# Reading the interface of a minibinder against an SRPBCC family protein

The target is an SRPBCC family protein from Planctomycetota.

Target sequence: MTIRIERSGRGFRLSAETRLPRPIDEVFPFFADARNLNKLTPARVRFEILTPGEIPMATGTLIDYRIRIRGVPVRWRTRIRDWDPPRGFVDEQLRGPYRWWIHRHTFEPDGDTTIARDEVEYGVLGGSLVHGLFVRRDLEHIFAYRAEQMEQVFGRAADAEAFSSREPVTV

Starting minibinder: NPDDEGLTEEEKILKGLWEYLHTEYYRYAFLDQENDPPGGGSPEELVRMLFAHLARAARRYLAWSRRSR

The predicted pose of the binder on its target:
């Protein structure tokens, strides 16, 4: 798992990559179900979907949710774009605490494994100074937790690779 | 608090202030996103409003800290 934050235009780009020892047909459905998103966030964030009923994931789907950032309740409205199962989708902030937030999720098969990538383009109220003081560390922690939870759900690639590298000869 | 072990009194106050301002930044950012238009209409006004919020928060924190000692 790797996490990198760098400048991008007037804002920033967060890039995260996690290799999961499961095929894409097992990985993608987990992310395609909006109800699973809370399993990837820390309990202290208190992630709660506010949109009632079933949420069919497709381009144009709106999701309203509430979280707590450092104890502050924040309502967040996002829209799904570029719905392209099983390869990915984008969720884009329409209302929330960032000036913009565009989160691209991609999934690439690699044999019996999947490379899950997060790429977030975002803007911060108060710009680079506020980002460095307050926001960068919060995002690093949230995405590190997300990567760890993905590994809890799907297993660790290092463990699976060590086992697989000794595959017995079959017929 | 084991994280405070070895800190001077001024370091404890600064740590608490930073944590309080960190929280107050998100409170401001959330409230600002409820405005129409967000950000007060100009970059200068955005900066003035953000600094005013954080300055008020700092004064509240430091007054509280003084009373609690």
């Amino acid at each position: 798992m790797t996490i990198r934050i760098e400048r991008s235009g007037r804002g920033f780009r967060l890039s995260a990559e996690t290799r999961l020892p499961r095929p894409i047909d097992e990985v993608f459905p987990f992310f395609a179900d909006a109800r699973n998103l809370n399993k990837l966030t820390p309990a202290r964030v208190r992630f709660e979907i506010l949109t009632p009923g079933e949420i069919p994931m497709a381009t144009g789907t709106l999701i309203d949710y509430r979280i707590r950032i450092r104890g502050v309740p924040v309502r967040w409205r996002t829209r799904i774009r570029d719905w392209d199962p099983p390869r990915g989708f984008v969720d884009e902030q329409l209302r929330g605490p960032y000036r913009w937030w565009i989160h691209r999720h991609t999934f690439e098969p690699d044999g019996d494994t999947t490379i899950a990538r997060d790429e977030v383009e975002y803007g911060v109220l108060g710009g680079s100074l506020v980002h460095g003081l307050f926001v960068r560390r919060d995002l690093e922690h949230i995405f590190a937790y997300r990567a760890e939870q993905m590994e809890q759900v799907f297993g660790r690639a290092a463990d699976a690779e060590a086992f697989s590298s000794r595959e017995p000869v079959t017929v | 608090n084991p994280d405070d072990e070895g800190l001077t009194e001024e370091e404890k106050i600064l740590k608490g202030l930073w944590e309080y301002l960190h929280t107050e930044y998100y409170r401001y950012a959330f409230l600002d996103q409820e405005n129409d238009p967000p950000g007060g209409g100009s970059p200068e006004e955005l900066v003035r409003m953000l600094f005013a919020h954080l300055a008020r928060a700092a004064r509240r924190y430091l007054a509280w800290s003084r009373r609690s000692r």

All structures and binding effects described here are computed, not measured.

## The middle of binder helix 2 and its flanks

What does W18Y+H22N do to the starting design, the first baseline? In binder helix 2, Trp18 rests against target Phe134 and Arg137, while His22 touches target Arg70 and Phe134 and hydrogen-bonds to Arg70, Asp138 and the Phe134 backbone.

Predicted affinity is far lower, and the mutant cannot be placed reliably on the target. Shrinking two neighboring contact residues may remove too much support, though their effects cannot be separated.

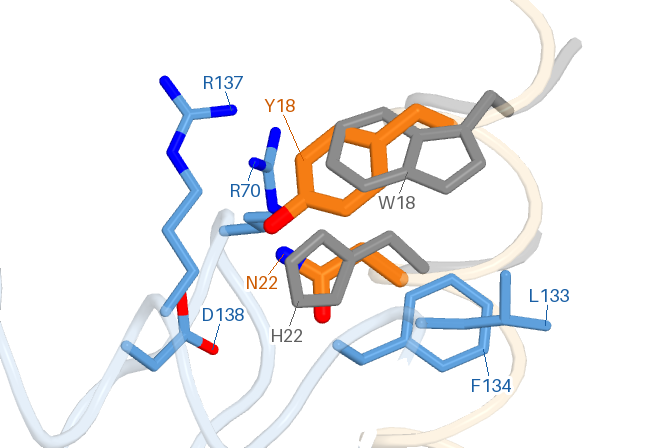
W18Y+H22N near target Arg70, Phe134, Arg137 and Asp138, with old side chains in gray, new ones in orange and target residues in blue. Throughout, dashed lines are the polar contacts of just the one model drawn; only those that persist from model to model count as bonds in the text.

Can H22Y alone supply a substitute for the histidine that links target Arg70 and Asp138?

The mutant is a poorer predicted binder. Tyrosine keeps the packing and the bond to Asp138, but not the bonds to Arg70 or the Phe134 backbone. Histidine's compact ring, able to donate and accept hydrogen bonds at separate nitrogens, probably fits this charged pair better.

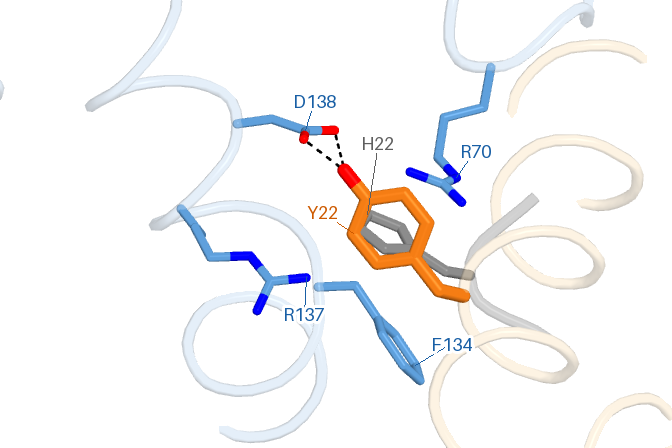
H22Y beside target Arg70, Phe134 and Asp138.

How does A29I+E34S fare, further along helix 2? Binder Ala29 grazes target Pro97 and Leu125, and Glu34 has no lasting target contact.

Predicted affinity is higher, and this mutant becomes the baseline. Ile29 settles against target Pro97, while Ser34 only brushes target Arg95. Among other shifts, binder Gln33 gains a hydrogen bond to the target Arg75 backbone. Isoleucine plausibly fills a nonpolar gap, but neither substitution is tested alone.

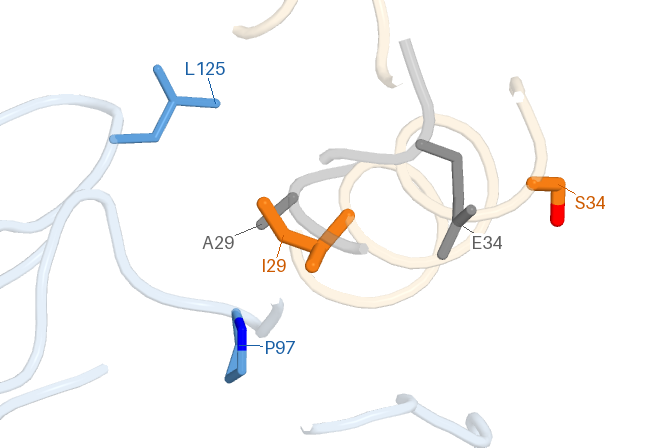
A29I+E34S with target Pro97 and Leu125.

What follows from Y25M? Binder Tyr25 lies against target Val130 and Phe134 and hydrogen-bonds to the Leu125 backbone.

This mutant is expected to be a much weaker binder, and no dependable bound arrangement emerges. Methionine is hydrophobic but lacks the rigid ring and hydroxyl that probably anchor the helix here.

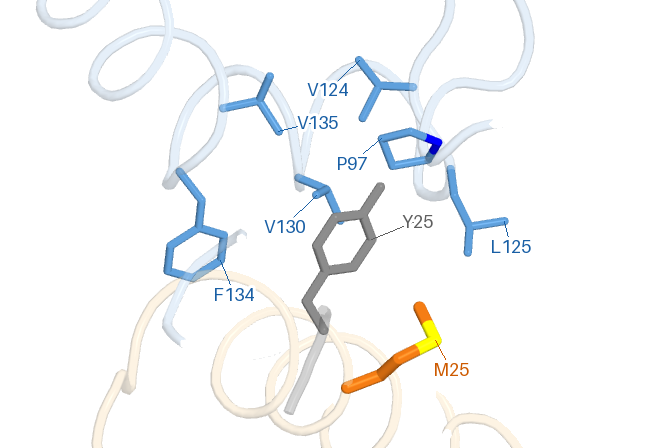
Y25M among target Leu125, Val130, Phe134 and Val135.

What happens when V47D puts a charge on binder helix 3? Val47 makes only slight contact with target Leu125 and Gly126.

The result is a better predicted binder, adopted as the baseline. Asp47 forms a salt bridge with target Arg99 and a hydrogen bond to the Gly126 backbone, and the backbone of binder Pro43 also bonds to Arg99. Replacing a marginal contact with matched polar partners likely explains the gain.

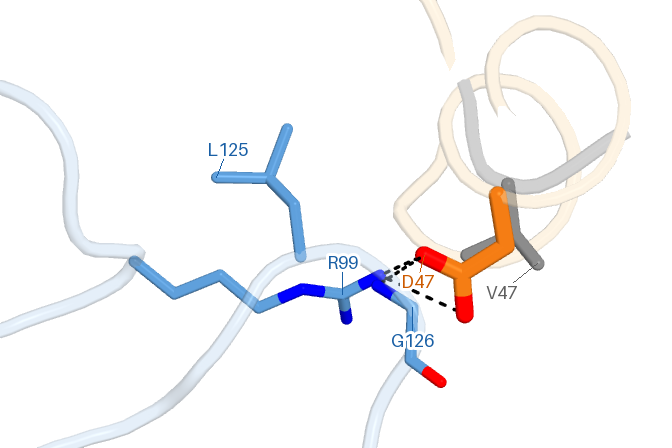
V47D near target Arg99, Leu125 and Gly126.

Where does L21V+Q33P rank? Binder Leu21 contacts target Phe134, while Gln33 lies against target Arg75, bonds to its backbone, and uses its own backbone to bond to target Arg95.

It is a far poorer predicted binder. Val21 still reaches Phe134, but Pro33 holds no stable contact, and binder His22 loses its bond to target Arg70. Proline lacks glutamine's polar side chain and may distort the helix, although valine could share the blame.

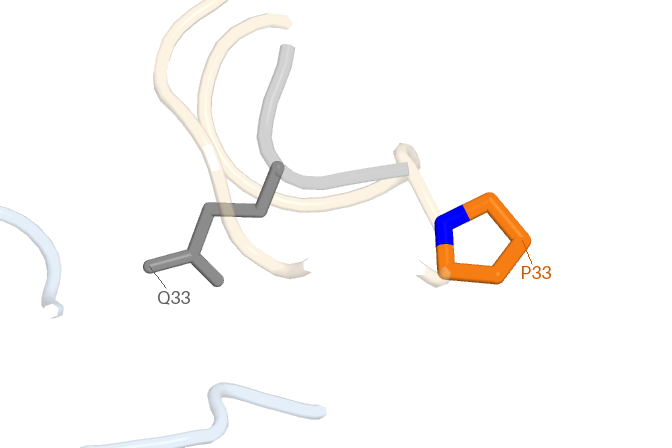
Q33P with the old binder laid onto the new pose and no target residue close enough to draw.

## Around target Arg70 and Val72

Does R27M+P38I alter the prediction? Binder Arg27 skims target Val72, and Pro38, in a binder loop, skims target Arg95.

Predicted affinity is about the same, so the baseline stays. Met27 now leans on Val72, while Ile38 finds no regular partner. Both positions appear peripheral, and added hydrophobic contact need not bring a net gain.

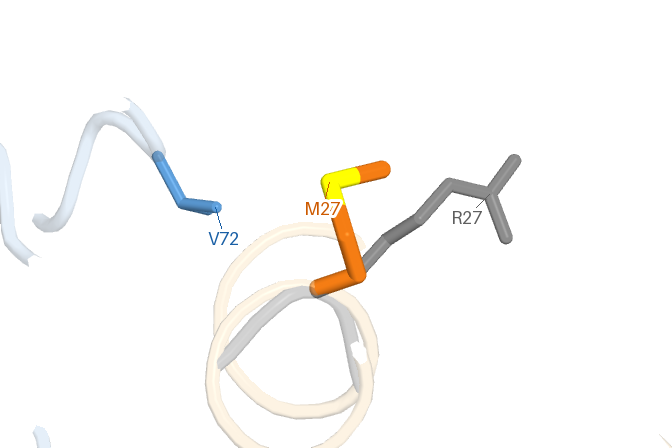
R27M beside target Val72.

What about E19M, at a helix 2 residue whose backbone hydrogen-bonds to target Arg70?

The mutant is a comparable predicted binder and is not kept. Met19 hardly reaches Arg70, and binder His22 loses its bond to that arginine, while binder Tyr28 gains contact with target Leu125. Either these changes offset one another or the lost bonds matter little.

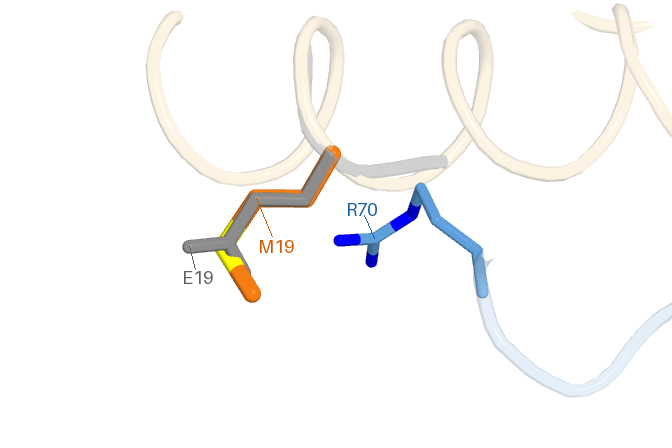
E19M beside target Arg70.

How does E19K+F30I compare? Binder Glu19 makes that backbone bond to target Arg70, and Phe30 covers target Val72 and Pro73.

This pair is expected to give a weaker binder. Ile30 retains both partners, but Lys19 only grazes Arg70, and binder Tyr25, Tyr26 and His22 all lose some contact. A positive charge near the arginine could be unfavorable, as could a beta-branched residue in the helix.

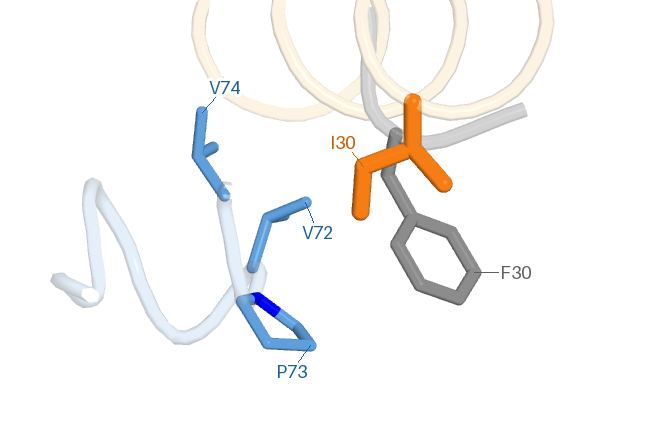
F30I with target Val72, Pro73 and Val74.

What is the effect of H22Q+Y26I? Binder His22 bridges target Arg70 and Asp138, while Tyr26 touches target Ile69, Val72 and Asp138 and also hydrogen-bonds to that aspartate.

Predicted affinity is much lower. Gln22 still bonds to Arg70 and Ile26 still meets Ile69 and Val72, but neither bonds to Asp138. Depriving this carboxylate of both partners is a likely cause.

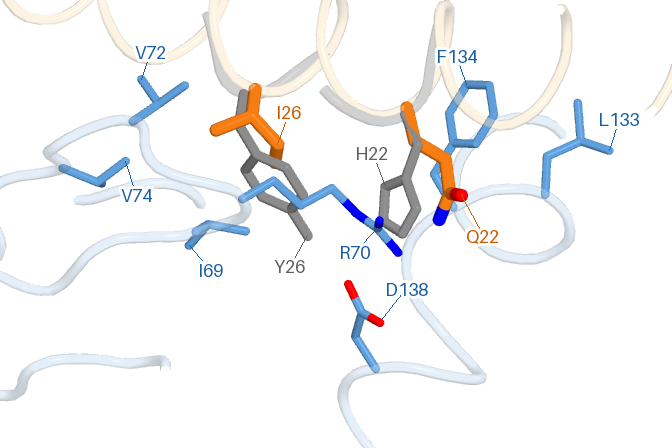
H22Q+Y26I among target Ile69, Arg70, Val72 and Asp138.

And if the pair is T23I+Y26I? Binder Thr23 hydrogen-bonds to target Arg70, a helical turn from where Tyr26 meets target Ile69, Val72 and Asp138.

The mutant is a poorer predicted binder, by a smaller margin than the previous one. Ile23 merely brushes Arg70 and Val72, and Ile26 again misses Asp138. Each isoleucine removes a bonding hydroxyl, though keeping binder His22 may limit the damage.

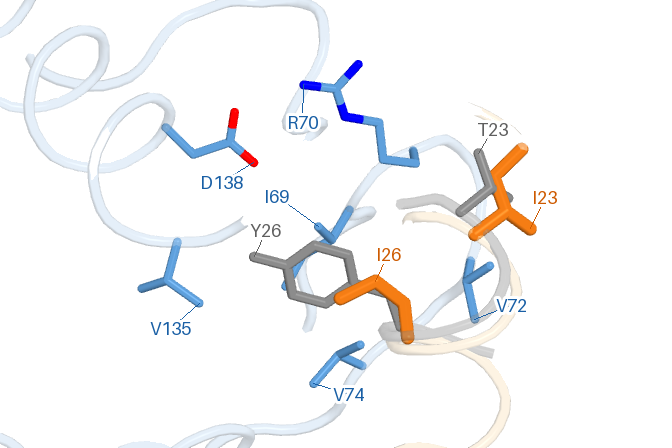
T23I+Y26I among target Ile69, Arg70, Val72 and Asp138.

What comes of T23E+F30I, which replaces the threonine bonded to target Arg70 and the phenylalanine over target Val72 and Pro73?

A weaker binder is expected. Despite its complementary charge, Glu23 scarcely touches Arg70, and Ile30 shifts onto target Val72 and Val74. Threonine's short reach may suit the bond better, but the isoleucine could also contribute.

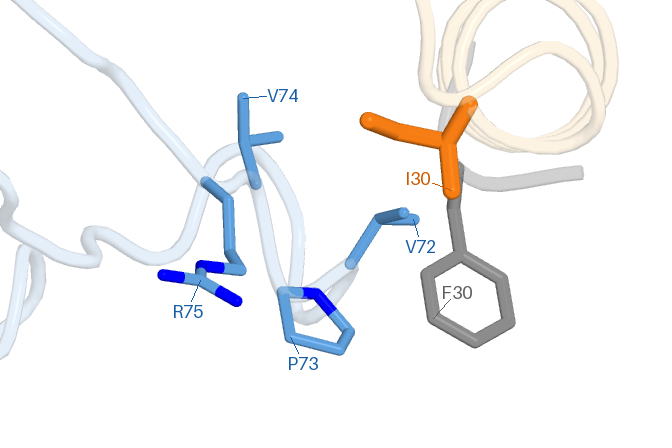
F30I near target Val72, Pro73, Val74 and Arg75.

How does the design respond to T23Q+L50N? Binder Thr23 bonds to target Arg70, and Leu50, on helix 3, sits against target Leu125.

Predicted affinity is far lower, with no trustworthy model of the complex. Making position 50 polar could weaken hydrophobic packing with the target or between the binder's helices, and the bond from position 23 may be lost too.

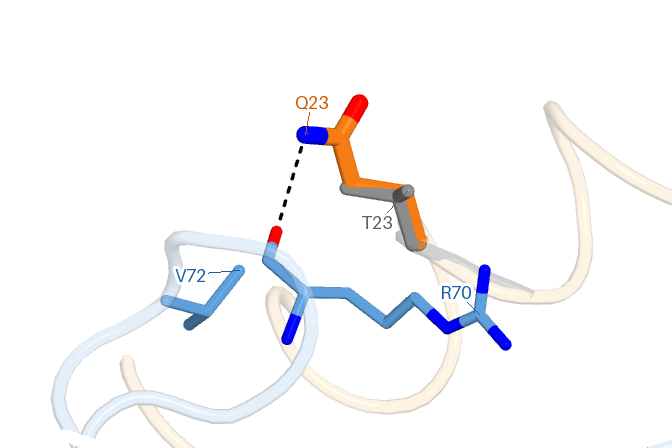
T23Q near target Arg70 and Val72.

## Along the target from Leu125 to Asp138

What does W18R+S65V change? Binder Trp18 contacts target Phe134 and Arg137 and now bonds to the Leu133 backbone, while Ser65, on helix 3, has no persistent target contact.

Predicted affinity is essentially unchanged, and the baseline is retained. Arg18 preserves the backbone bond despite lying near the like charge of Arg137, and Val65 stays out of contact. This tolerance suggests that a long hydrogen-bond donor can serve at position 18.

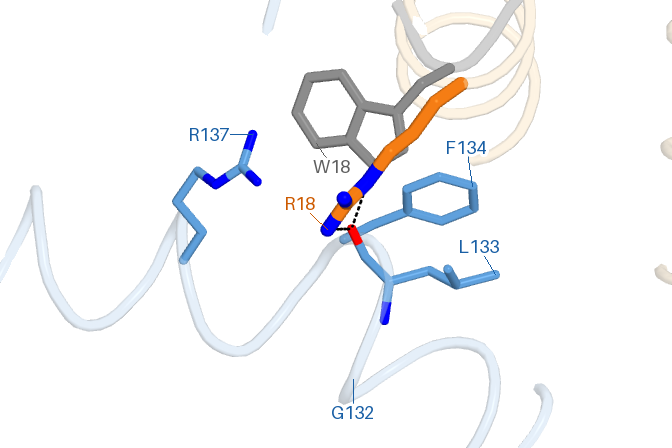
W18R beside target Leu133, Phe134 and Arg137.

What results from Y28F+D32L in helix 2? In the baseline, binder Tyr28 lightly touches target Leu125, and Asp32 has no consistent partner on the target.

The mutant is expected to be a stronger binder and becomes the baseline. Phe28 presses against Leu125, Leu32 brushes it, and binder Leu46 also closes in. Removing a hydroxyl and a charge probably gives this target leucine more suitable nonpolar surroundings, with the credit belonging to the pair.

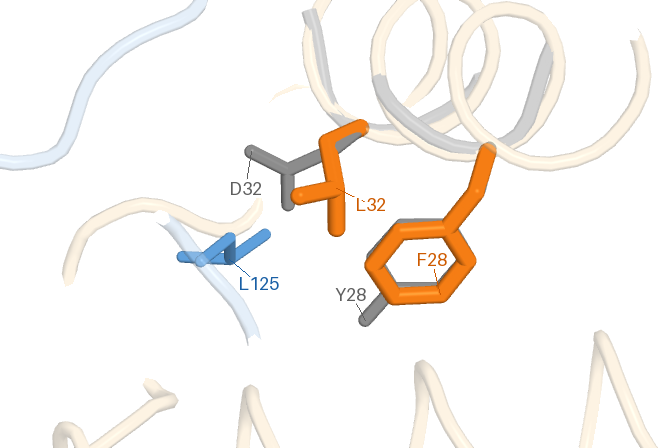
Y28F+D32L around target Leu125.

Does exchanging hydrophobic shapes through L21F+I29L matter? Binder Leu21 meets target Phe134, and Ile29 meets target Pro97.

Predicted affinity is lower. Both new side chains keep those partners, and binder Tyr26 loses its packing against target Asp138. That loss also occurs in neutral mutants, so the contacts do not explain the result.

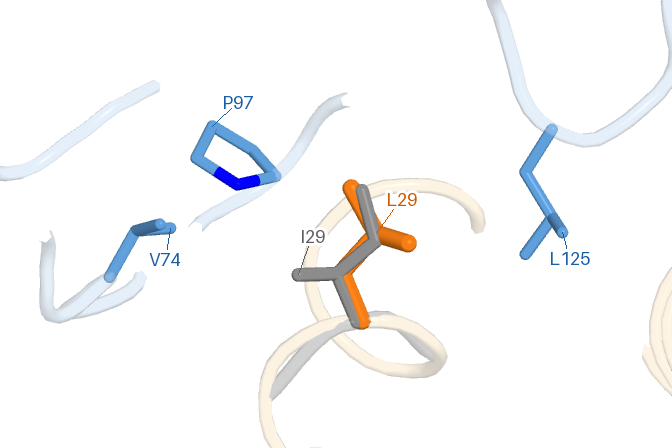
I29L with target Val74, Pro97 and Leu125.

How does W18R+F30A perform? It replaces the binder's aromatic residues at target Leu133, Phe134 and Arg137 on one side and target Val72 and Pro73 on the other.

It is a similar predicted binder and is not carried forward. Arg18 again bonds to the Leu133 backbone, Ala30 hardly reaches its neighbors, and binder Arg27 moves against Val72. The ring at position 30 seems dispensable in this setting.

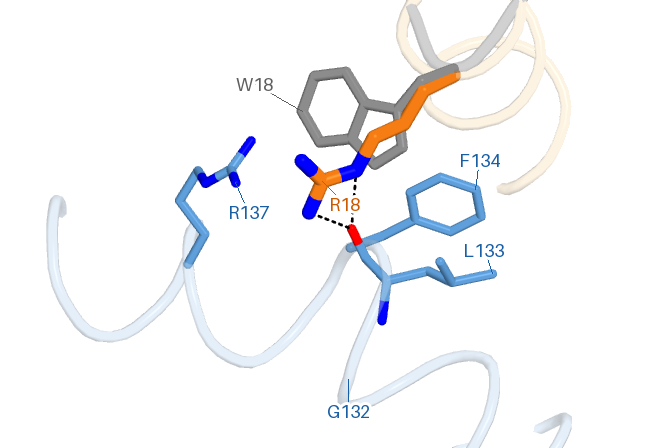
W18R near target Gly132, Leu133, Phe134 and Arg137.

What is expected of Y25F+D47L? Binder Tyr25 contacts target Leu125, Val130, Phe134 and Val135 and bonds to the Leu125 backbone, while Asp47 engages target Arg99 and the Gly126 backbone.

This is a poorer predicted binder. Phe25 keeps most of the packing but lets go of Leu125, and Leu47 only skims Gly126. Losing the polar links at both positions probably accounts for the decline, in unknown proportions.

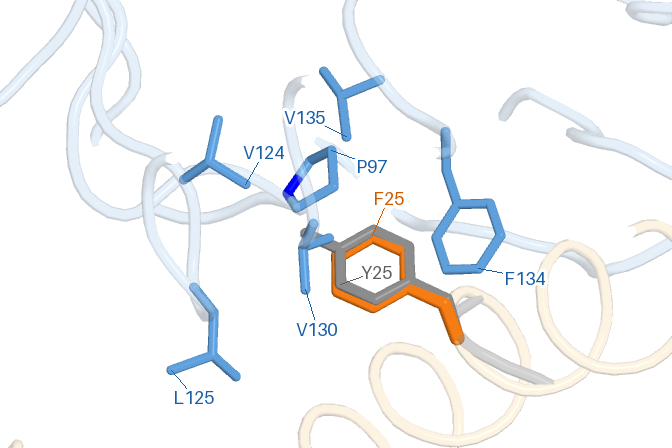
Y25F among target Leu125, Val130, Phe134 and Val135.

Where does H22M+D47V stand? Binder His22 bonds to target Arg70 and Asp138, and Asp47 to target Arg99 and Gly126.

Its predicted affinity is lower. Met22 lies against target Arg70 and Phe134 without hydrogen bonds, Val47 grazes target Leu125 and Gly126, and binder Glu19 and Thr23 lose their bonds to Arg70. Nonpolar contact apparently cannot replace these polar networks.

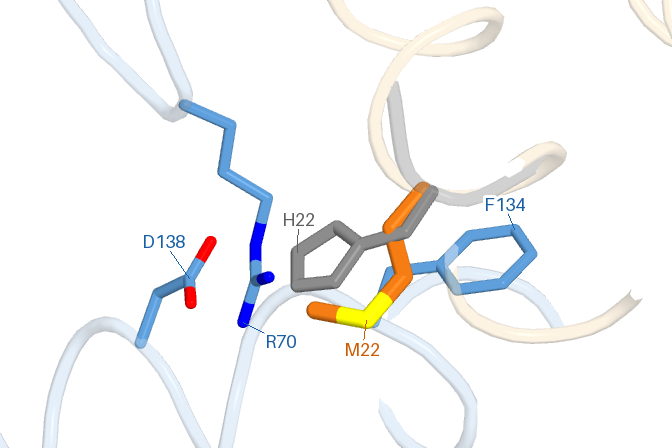
H22M beside target Arg70, Phe134 and Asp138.

## The whole interface

The best design of the series carries A29I+E34S, V47D and Y28F+D32L, and is a far better predicted binder than the start.

Final sequence: NPDDEGLTEEEKILKGLWEYLHTEYYRFIFLLQSNDPPGGGSPEELDRMLFAHLARAARRYLAWSRRSR

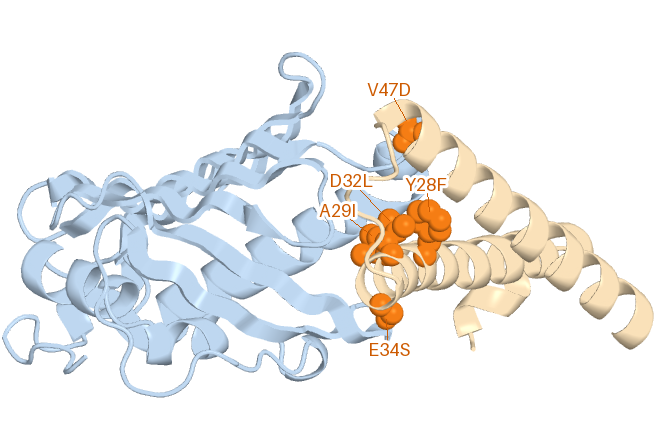
The final complex, with the target in pale blue, the binder in pale orange and side chains that differ from the start as orange spheres.

The predictions favor a helix that combines packing with well-placed hydrogen bonds. Binder His22 and Tyr26 share target Asp138, His22 and Thr23 engage target Arg70, and Tyr25 lays its ring on target Val130 and Phe134 while bonding to the Leu125 backbone. On binder helix 3, they favor aspartate at position 47, facing target Arg99. The evidence is clearest at positions 22, 25 and 47, each of which is varied alone.

Paired substitutions point toward nonpolar binder residues at 28, 32 and 50 around target Leu125, and isoleucine at 29 against target Pro97. Binder positions 18, 19, 27 and 30 tolerate some change. The models argue against replacing His22 or Tyr25 and against trading matched polar groups for hydrophobic ones. With less certainty, they also disfavor proline at binder position 33, asparagine at 50 and isoleucine at 30.